Researcher: The chemical problem first. The target is the S23 ribosomal protein from a PVC group bacterium, and the site is mostly helical. Greasy residues (L104, A107, A111, L112) sit among arginines (R96, R108, R116) and acids (E9, D55). A binder has to cover the grease without stranding any charge. Ours is a nanobody, and residues are numbered sequentially along each chain.

Target: MTQGYRQLEVWKQGKQIAVQIYRITNGPPWDRDWGLRDQVRRAAVSIPSNIGEGDARGSNRDSIRFFRIALGSLAELETQLEIAQEIGYLPPDQLRQLAVDLQLLGARLGALIRSRSDT

Starting nanobody: EVQLQASGGGLVQPGGSLRLSCAASGIIARFFGISWYRQAPGKQREVVATILKSGRTIYQDSVEGRFTISRDMAKNTVYLQMNSLKPEDTAVYFCNAFDVSGGGAEYWGQGTQVTVSS

Co-folded model of the target and the binder:
Amino acid sequence: MTQGYRQLEVWKQGKQIAVQIYRITNGPPWDRDWGLRDQVRRAAVSIPSNIGEGDARGSNRDSIRFFRIALGSLAELETQLEIAQEIGYLPPDQLRQLAVDLQLLGARLGALIRSRSDT
Amino acid sequence: EVQLQASGGGLVQPGGSLRLSCAASGIIARFFGISWYRQAPGKQREVVATILKSGRTIYQDSVEGRFTISRDMAKNTVYLQMNSLKPEDTAVYFCNAFDVSGGGAEYWGQGTQVTVSS
Repeated sequence: MTQGYRQLEVWKQGKQIAVQIYRITNGPPWDRDWGLRDQVRRAAVSIPSNIGEGDARGSNRDSIRFFRIALGSLAELETQLEIAQEIGYLPPDQLRQLAVDLQLLGARLGALIRSRSDT
Repeated sequence: EVQLQASGGGLVQPGGSLRLSCAASGIIARFFGISWYRQAPGKQREVVATILKSGRTIYQDSVEGRFTISRDMAKNTVYLQMNSLKPEDTAVYFCNAFDVSGGGAEYWGQGTQVTVSS
């Protein structure tokens, strides 16, 4: 049975967000603060990476564990983006769009965790 | 197989209103959530509004207060009421259903064009 994590909407959304973070953080002012840039990129990539790993392992227990790690990375990314906006690295309109995407992704991921816990 | 049919788009002047409809061929109460997305020319598709199974709604910040997502369980239809429309709202609007029981699968409707211009 091959369900492939590439079919999961949460994986697709996580990947899209990670790509967007790389585009947003490419160039000034981010190229003058490699520390924060690296942190946001790492958190963003961690989300779809952990979703993919959890699904690929083929058990509900493993998927729940990795999905919860992805939720932690999502919270980390949200925190870092708010900091970035407050120090002037991220325009408010970009933060607003990202915040909605992250909120939806978190809700969907939570629902998958609950669904797989009940089996 | 779930099929979604979006309709209600059109041409409207700034400040005007439109109501989009997304009719589902299945029972919408079974989906975790139904969302409206939009895609403007040259831009990535973005989520605009979501109604979750619980009834909770999530809105993109730029449309909150102007757009209202709602649903009619008897008609298996989700609506997007769009008020105070701006040129920036011009896009093709799509509806999407998220199905937890299908392992996190999604279903997409055909898009409907919304154009806001003077």

Modeller: That design is the first template, and each round is compared with the best design so far. Structures and outcomes alike are computed, from modelled complexes and interface scores; none of this is measured at the bench.

Researcher: Start in CDR2 with R56Y. What does R56 do?

Modeller: Very little: it only grazes the target's Q103. Even so, Y56 falls far behind in the prediction, and the template stays. The model no longer settles on a way to dock the nanobody, so there are no new contacts to read. Such a light touch doesn't explain so large a loss.

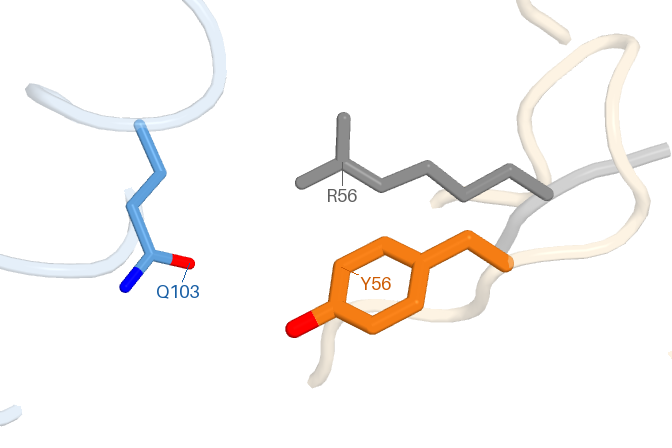
Close-up of R56Y beside the target's Q103, with the old side chain gray, the new one orange and the target's residues blue. Dashes in these pictures mark polar contacts in a single prediction; the text follows the consensus of the predictions, so the two can differ.

Researcher: And R56Y/G103N? G103 is in CDR3, lightly touching the target's L8, L112 and R116.

Modeller: The pair ranks far lower than the template, which is kept. Again no dependable placement emerges. R56Y does as badly alone, so this round can't say whether N103 is harmful, harmless or even helpful.

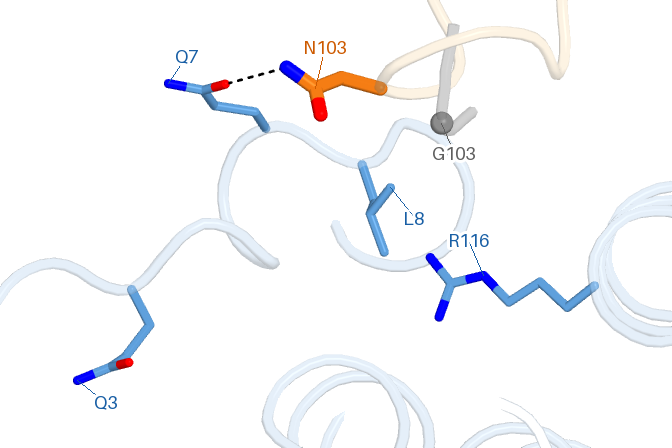
Close-up of G103N with the target's Q3, Q7, L8 and R116.

Researcher: Next, a triple: T50V/F98G/E106Q. What is being replaced?

Modeller: T50, in CDR2, lies against the target's L104. F98, in CDR3, covers V10, R108 and L112. E106, also in CDR3, pairs with K12 but sits close to E9, another acid. The triple is predicted to diminish binding severely, and the template stands. The docked arrangement is lost, so no single mutation can be blamed. Giving up the aromatic ring of F98 is a plausible contributor, since glycine has no side chain to cover the grease.

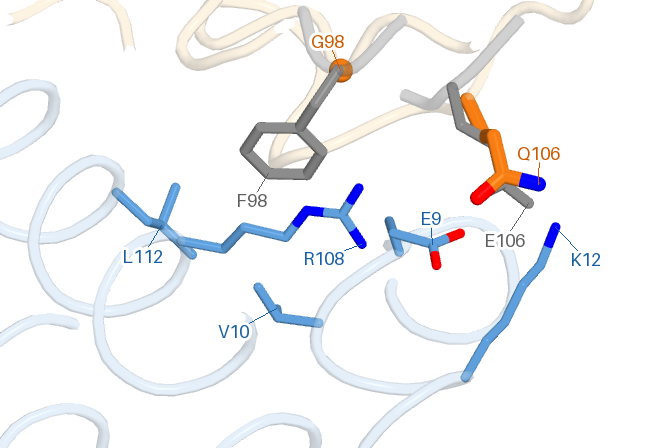
Close-up of E106Q and F98G with the target's E9, V10, K12, R108 and L112.

Researcher: Take position 106 alone, then: E106D. It keeps the charge but shortens the side chain.

Modeller: This one comes out ahead in the prediction, so D106 enters the template. D106 still lies against the target's E9, with the like charges close, and the salt bridge to K12 is gone. Losing that bridge would suggest the opposite result, so the listed contacts don't explain the gain.

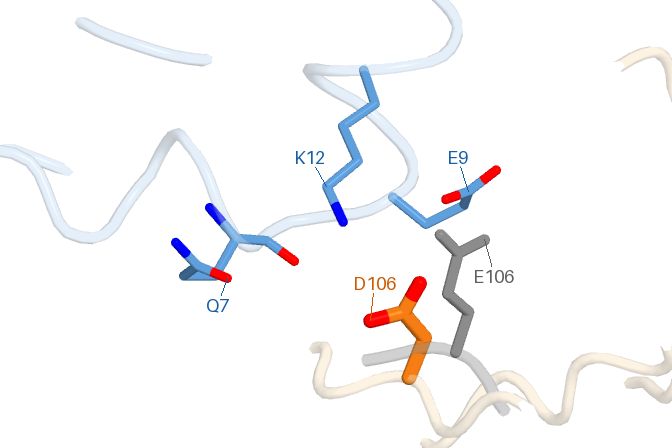
Close-up of E106D with the target's Q7, E9 and K12.

Researcher: What about G33D/D106E? It puts an acid in CDR1, where G33 has no steady contact, and restores glutamate at 106, where D106 rests against E9.

Modeller: Computed to be strongly unfavorable; D106 and G33 both stay. The model finds no reliable docking, so it's unclear whether D33 meets anything useful. The starting design tolerates E106, which makes D33 the likelier problem in this template, but the contacts give no reason.

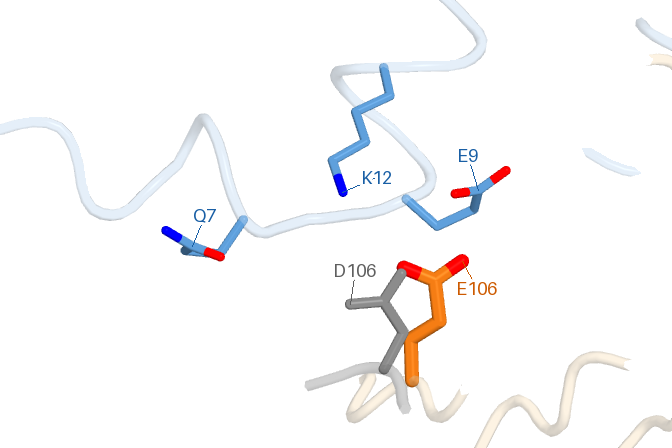
Close-up of D106E with the target's Q7, E9 and K12.

Researcher: F32R, in CDR1? F32 covers the target's A107, R108 and A111.

Modeller: The modelled interface deteriorates badly, to the point that the nanobody has no settled position. F32 remains. The likely reason is charge: arginine replaces a greasy ring on the two alanines and brings a second positive charge near R108.

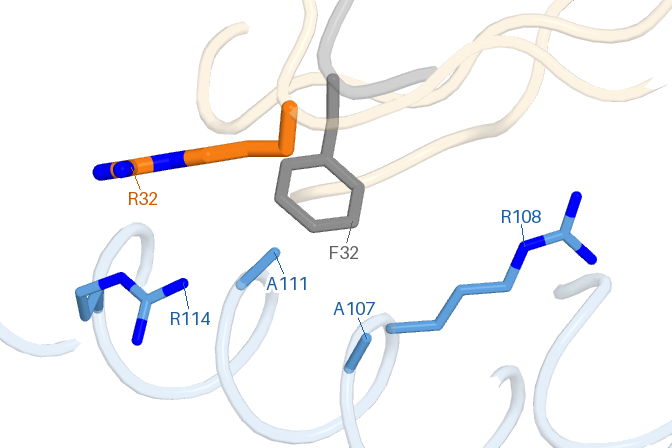
Close-up of F32R with the target's A107, R108, A111 and R114.

Researcher: Now S35A/G103L. S35, in CDR1, hydrogen-bonds to the target's R108, and the backbone of G103 hydrogen-bonds to R116.

Modeller: The double mutant ranks far lower, and the template is unchanged. No trustworthy placement comes out of the model. Alanine can't make the side-chain hydrogen bond that serine can, which may be part of the cost, but L103 arrives in the same round and the two can't be separated.

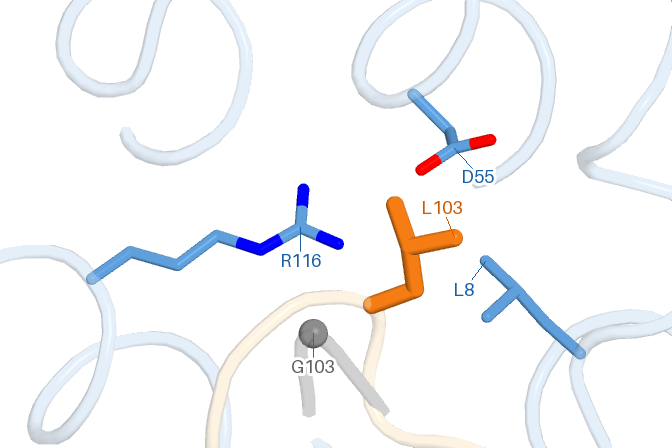
Close-up of G103L, laid onto the earlier design's pose, with the target's L8, D55 and R116.

Researcher: V100A trims a CDR3 side chain that lies on the target's A111, L112 and S115. Does losing that grease matter?

Modeller: The smaller residue is predicted to boost binding, and A100 joins the template. It still rests on A111, and its backbone now hydrogen-bonds to S115. Elsewhere N96 gains a hydrogen bond to R108, while F98 loses its packing on L112. Probably the reduced bulk lets the loop sit better here.

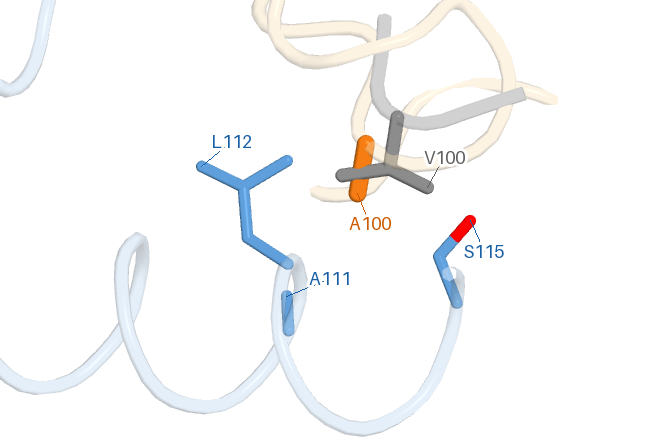
Close-up of V100A with the target's A111, L112 and S115.

Researcher: Then the opposite, a large residue at 100, in F32D/A100F/D106E. F32 still covers A107, R108 and A111, A100 sits on A111, and D106 faces E9.

Modeller: The triple falls far behind, so none of it is kept. D32 reaches only A111. F100 spreads over V10, R108, A111 and L112, and E106 pairs with R108 while staying close to E9. L52 gains packing on A107, but F98 loses V10. More contacts at 100 don't rescue the design. An acid on the alanine patch is a likely weakness, though three mutations share the result.

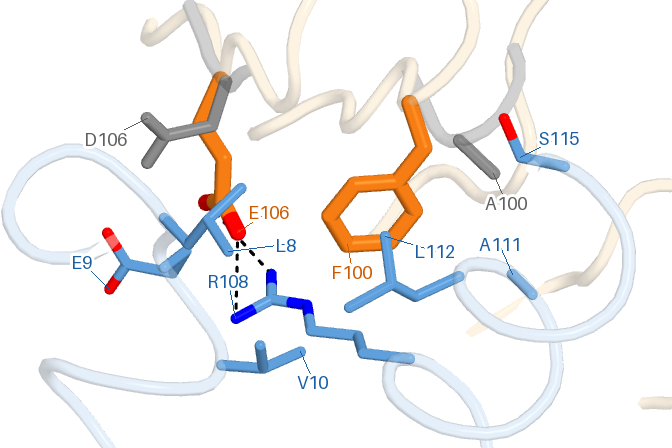
Close-up of A100F and D106E with the target's L8, E9, V10, R108, A111, L112 and S115.

Researcher: F98W/D106E keeps an aromatic at 98, where F98 packs against the target's E9, V10 and R108. D106 still borders E9.

Modeller: It is computed to be highly unfavorable, and F98 and D106 stay. The docking is again unresolved. Tryptophan is bigger than phenylalanine and may not fit the same space, but E106 comes along with it, so that remains a guess.

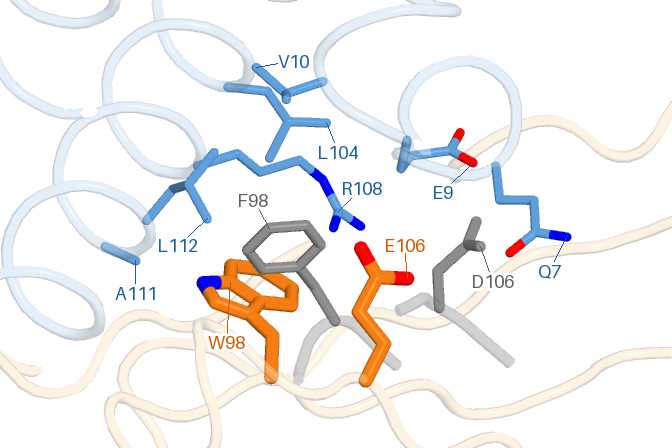
Close-up of F98W and D106E with the target's Q7, E9, V10, L104, R108, A111 and L112.

Researcher: A29S/L52F next. A29, in CDR1, has no steady contact; L52, in CDR2, just brushes the target's A107.

Modeller: The modelled interface improves, and both mutations are carried forward. F52 now packs on L104 and A107, while S29 still touches nothing steadily. The larger greasy surface of F52 is the likelier source of the gain, though S29 isn't tested apart from it.

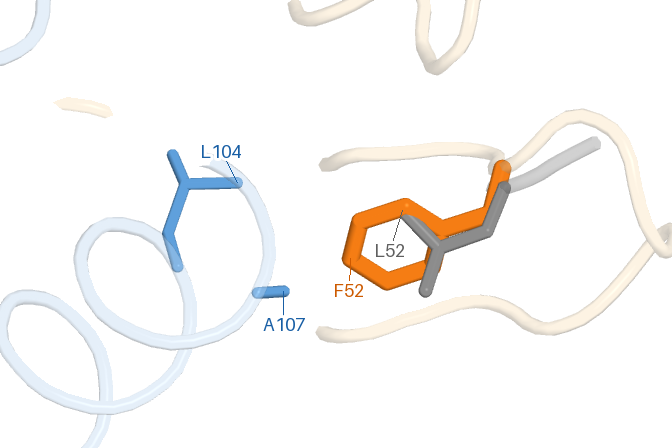
Close-up of L52F with the target's L104 and A107.

Researcher: F98G on its own, then. F98 now lies on V10 and R108.

Modeller: Alone, it still ranks far below the template, so F98 stays. G98 merely skims R108. Y37 swaps a hydrogen bond to E9 for one to Q13, and D106 gains a salt bridge with R108. Those polar gains evidently don't replace the greasy cover lost over V10.

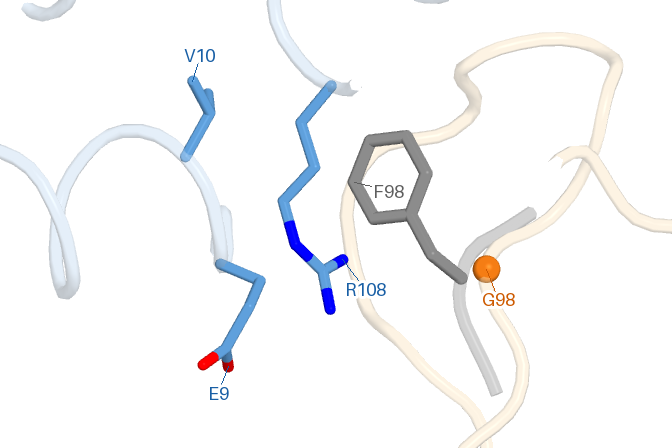
Close-up of F98G with the target's E9, V10 and R108.

Researcher: And A100H? A100 packs on A111 and holds S115 through its backbone.

Modeller: Histidine is predicted to diminish binding by a wide margin; A100 is retained. H100 packs on A111 and L112 and keeps the backbone hydrogen bond. Y37 gains a hydrogen bond to Q13 and D106 a salt bridge with R108. Against that, F32 and S35 lose their contacts with R108, and R45 loses its backbone hydrogen bond to Q16. The added bulk probably disturbs the neighbouring contacts.

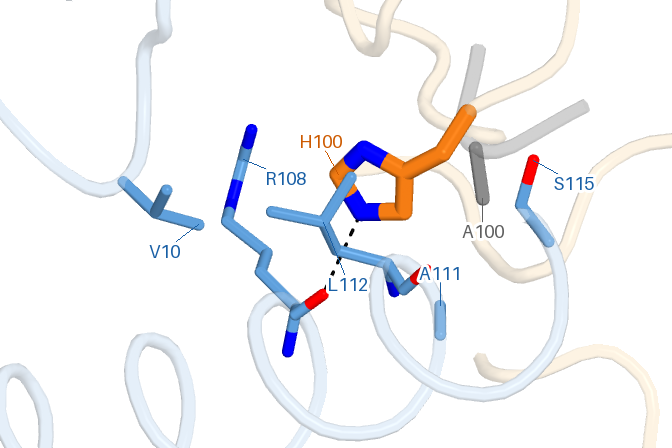
Close-up of A100H with the target's V10, R108, A111, L112 and S115.

Researcher: G33S/S54D/G103R adds three polar side chains. G33 and S54, in CDR1 and CDR2, have no steady contact, and G103 only skims L8, L112 and R116.

Modeller: The set comes out ahead, and all three become part of the template. S33 hydrogen-bonds to R108. R103 packs on G4, forms a salt bridge with D55 and hydrogen-bonds to R116 through its backbone. D54 still meets nothing steadily. Opposite charges pairing at D55 offer a reasonable explanation, but the credit can't be divided.

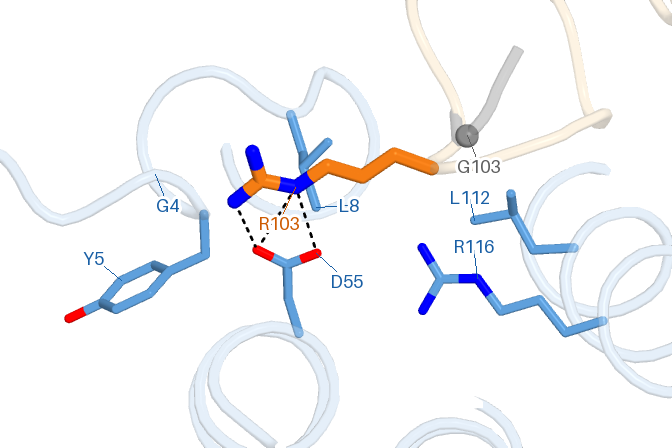
Close-up of G103R with the target's G4, Y5, L8, D55, L112 and R116.

Researcher: S33D brings back the aspartate that appeared in a losing pair. Does it fare differently now that S33 hydrogen-bonds to R108?

Modeller: It does: D33 ranks higher than S33 and takes its place in the template. It forms a salt bridge with R108, at the cost of hydrogen bonds from S35 to R108 and from Y37 to E9 and R108. The charge pairing probably outweighs them. The earlier failure came in a different template, so the value of D33 seems to depend on its surroundings.

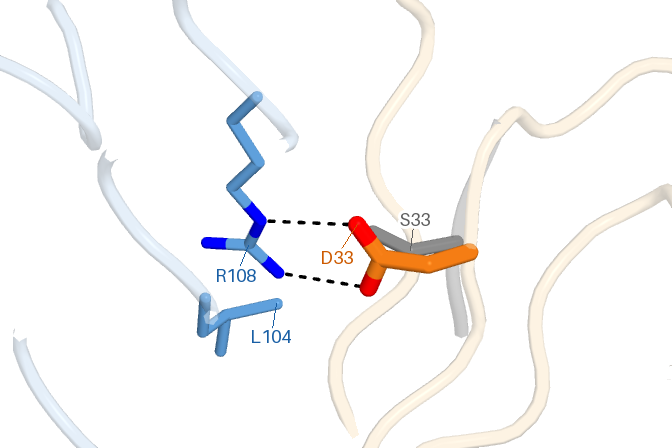
Close-up of S33D with the target's L104 and R108.

Researcher: T50K? T50 lies against L104.

Modeller: The prediction turns strongly against it, and T50 stays. The model can't place the nanobody with any certainty. A long, charged side chain is a poor match for a leucine, which is the likely trouble.

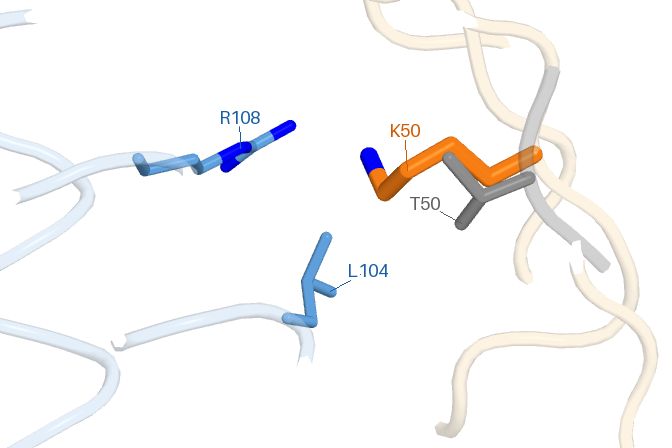
Close-up of T50K with the target's L104 and R108.

Researcher: D33V tests the salt bridge to R108 by removing the charge.

Modeller: The variant lands far behind, so D33 is kept. V33 only grazes L104 and R108. F32 also loses its packing on A107 and R108, and Q44 its packing on Q16. Valine can't pair with an arginine, which fits the loss.

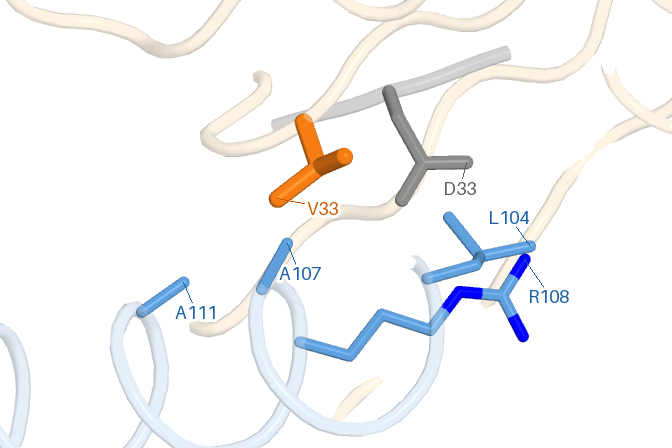
Close-up of D33V with the target's L104, A107, R108 and A111.

Researcher: R103D/D106E reverses the charge at 103, where R103 packs on G4 and L8, pairs with D55 and holds R116 through its backbone. D106 still sits by E9.

Modeller: This pair ranks lower, plainly but not drastically, and the template holds. D103 sits near D55, like charge to like, though it pairs with R116. E106 pairs with R108 yet remains close to E9. Q44 loses Q16, and F98 loses V10. Repulsion at D55 is a likely cost, with E106 as a possible second factor.

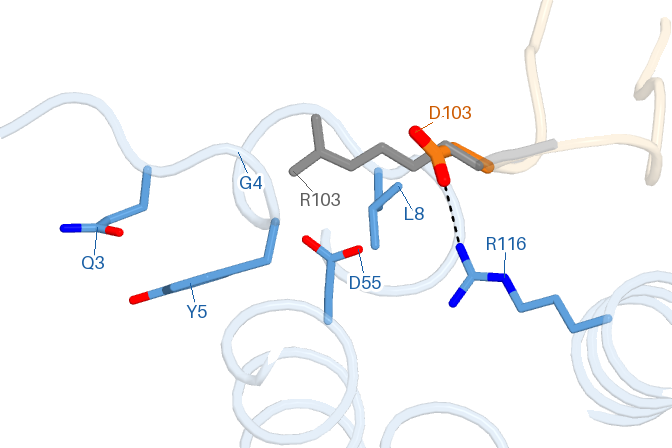
Close-up of R103D with the target's Q3, G4, Y5, L8, D55 and R116.

Researcher: F32L/Y59N/G104S? F32 covers A107, R108 and A111. Y59, in CDR2, grazes the target's V100, and G104, in CDR3, grazes L8 and L112.

Modeller: Taken together they are computed to be very unfavorable, and none is adopted. L32 keeps R108 and A111 but loses A107. N59 still only grazes V100, S104 packs on L112, and R103 now sits close to R116, like charge to like. Leucine lacks the aromatic ring and covers less, a possible cause that this round doesn't isolate.

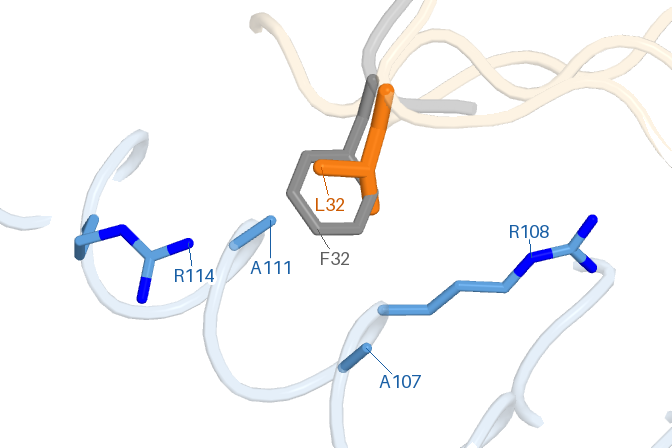
Close-up of F32L with the target's A107, R108, A111 and R114.

Researcher: So which design stands at the end?

Modeller: The template from S33D. It differs from the start by A29S/G33D/L52F/S54D/V100A/G103R/E106D, and it is predicted to be far better than the start.

Final design: EVQLQASGGGLVQPGGSLRLSCAASGIISRFFDISWYRQAPGKQREVVATIFKDGRTIYQDSVEGRFTISRDMAKNTVYLQMNSLKPEDTAVYFCNAFDASGRGADYWGQGTQVTVSS

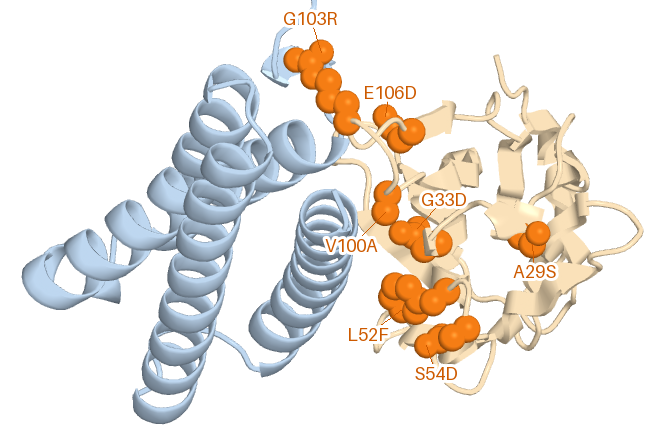
The whole final complex, target pale blue and nanobody pale orange, with the side chains that differ from the start as orange spheres.

Researcher: What does this target want from a binder?

Modeller: The predictions favor greasy cover on the helices, with charges placed only where they find partners. F32 and F98 carry much of that cover, over A107, A111, V10 and L112. Every replacement tried at either position loses, though only F32R and F98G are tested alone. F52 adds cover on L104 and A107, and T50 should stay small and uncharged beside L104; lysine there fails outright.

Position 100 wants little bulk: alanine beats valine, histidine loses alone, and phenylalanine loses in company. Position 33 wants an acid facing R108, at least in the later template. Position 103 appears to suit an arginine facing D55, though it was never tested alone. At 106, aspartate beats glutamate in the one clean comparison, for reasons the contacts leave open.

What to avoid is a charge on the alanine patch, an acid near D55, or extra bulk at 100. R56 is a caution as well: a residue that hardly touches the target can still matter to the prediction. Whether the final design really binds remains unknown until someone measures it.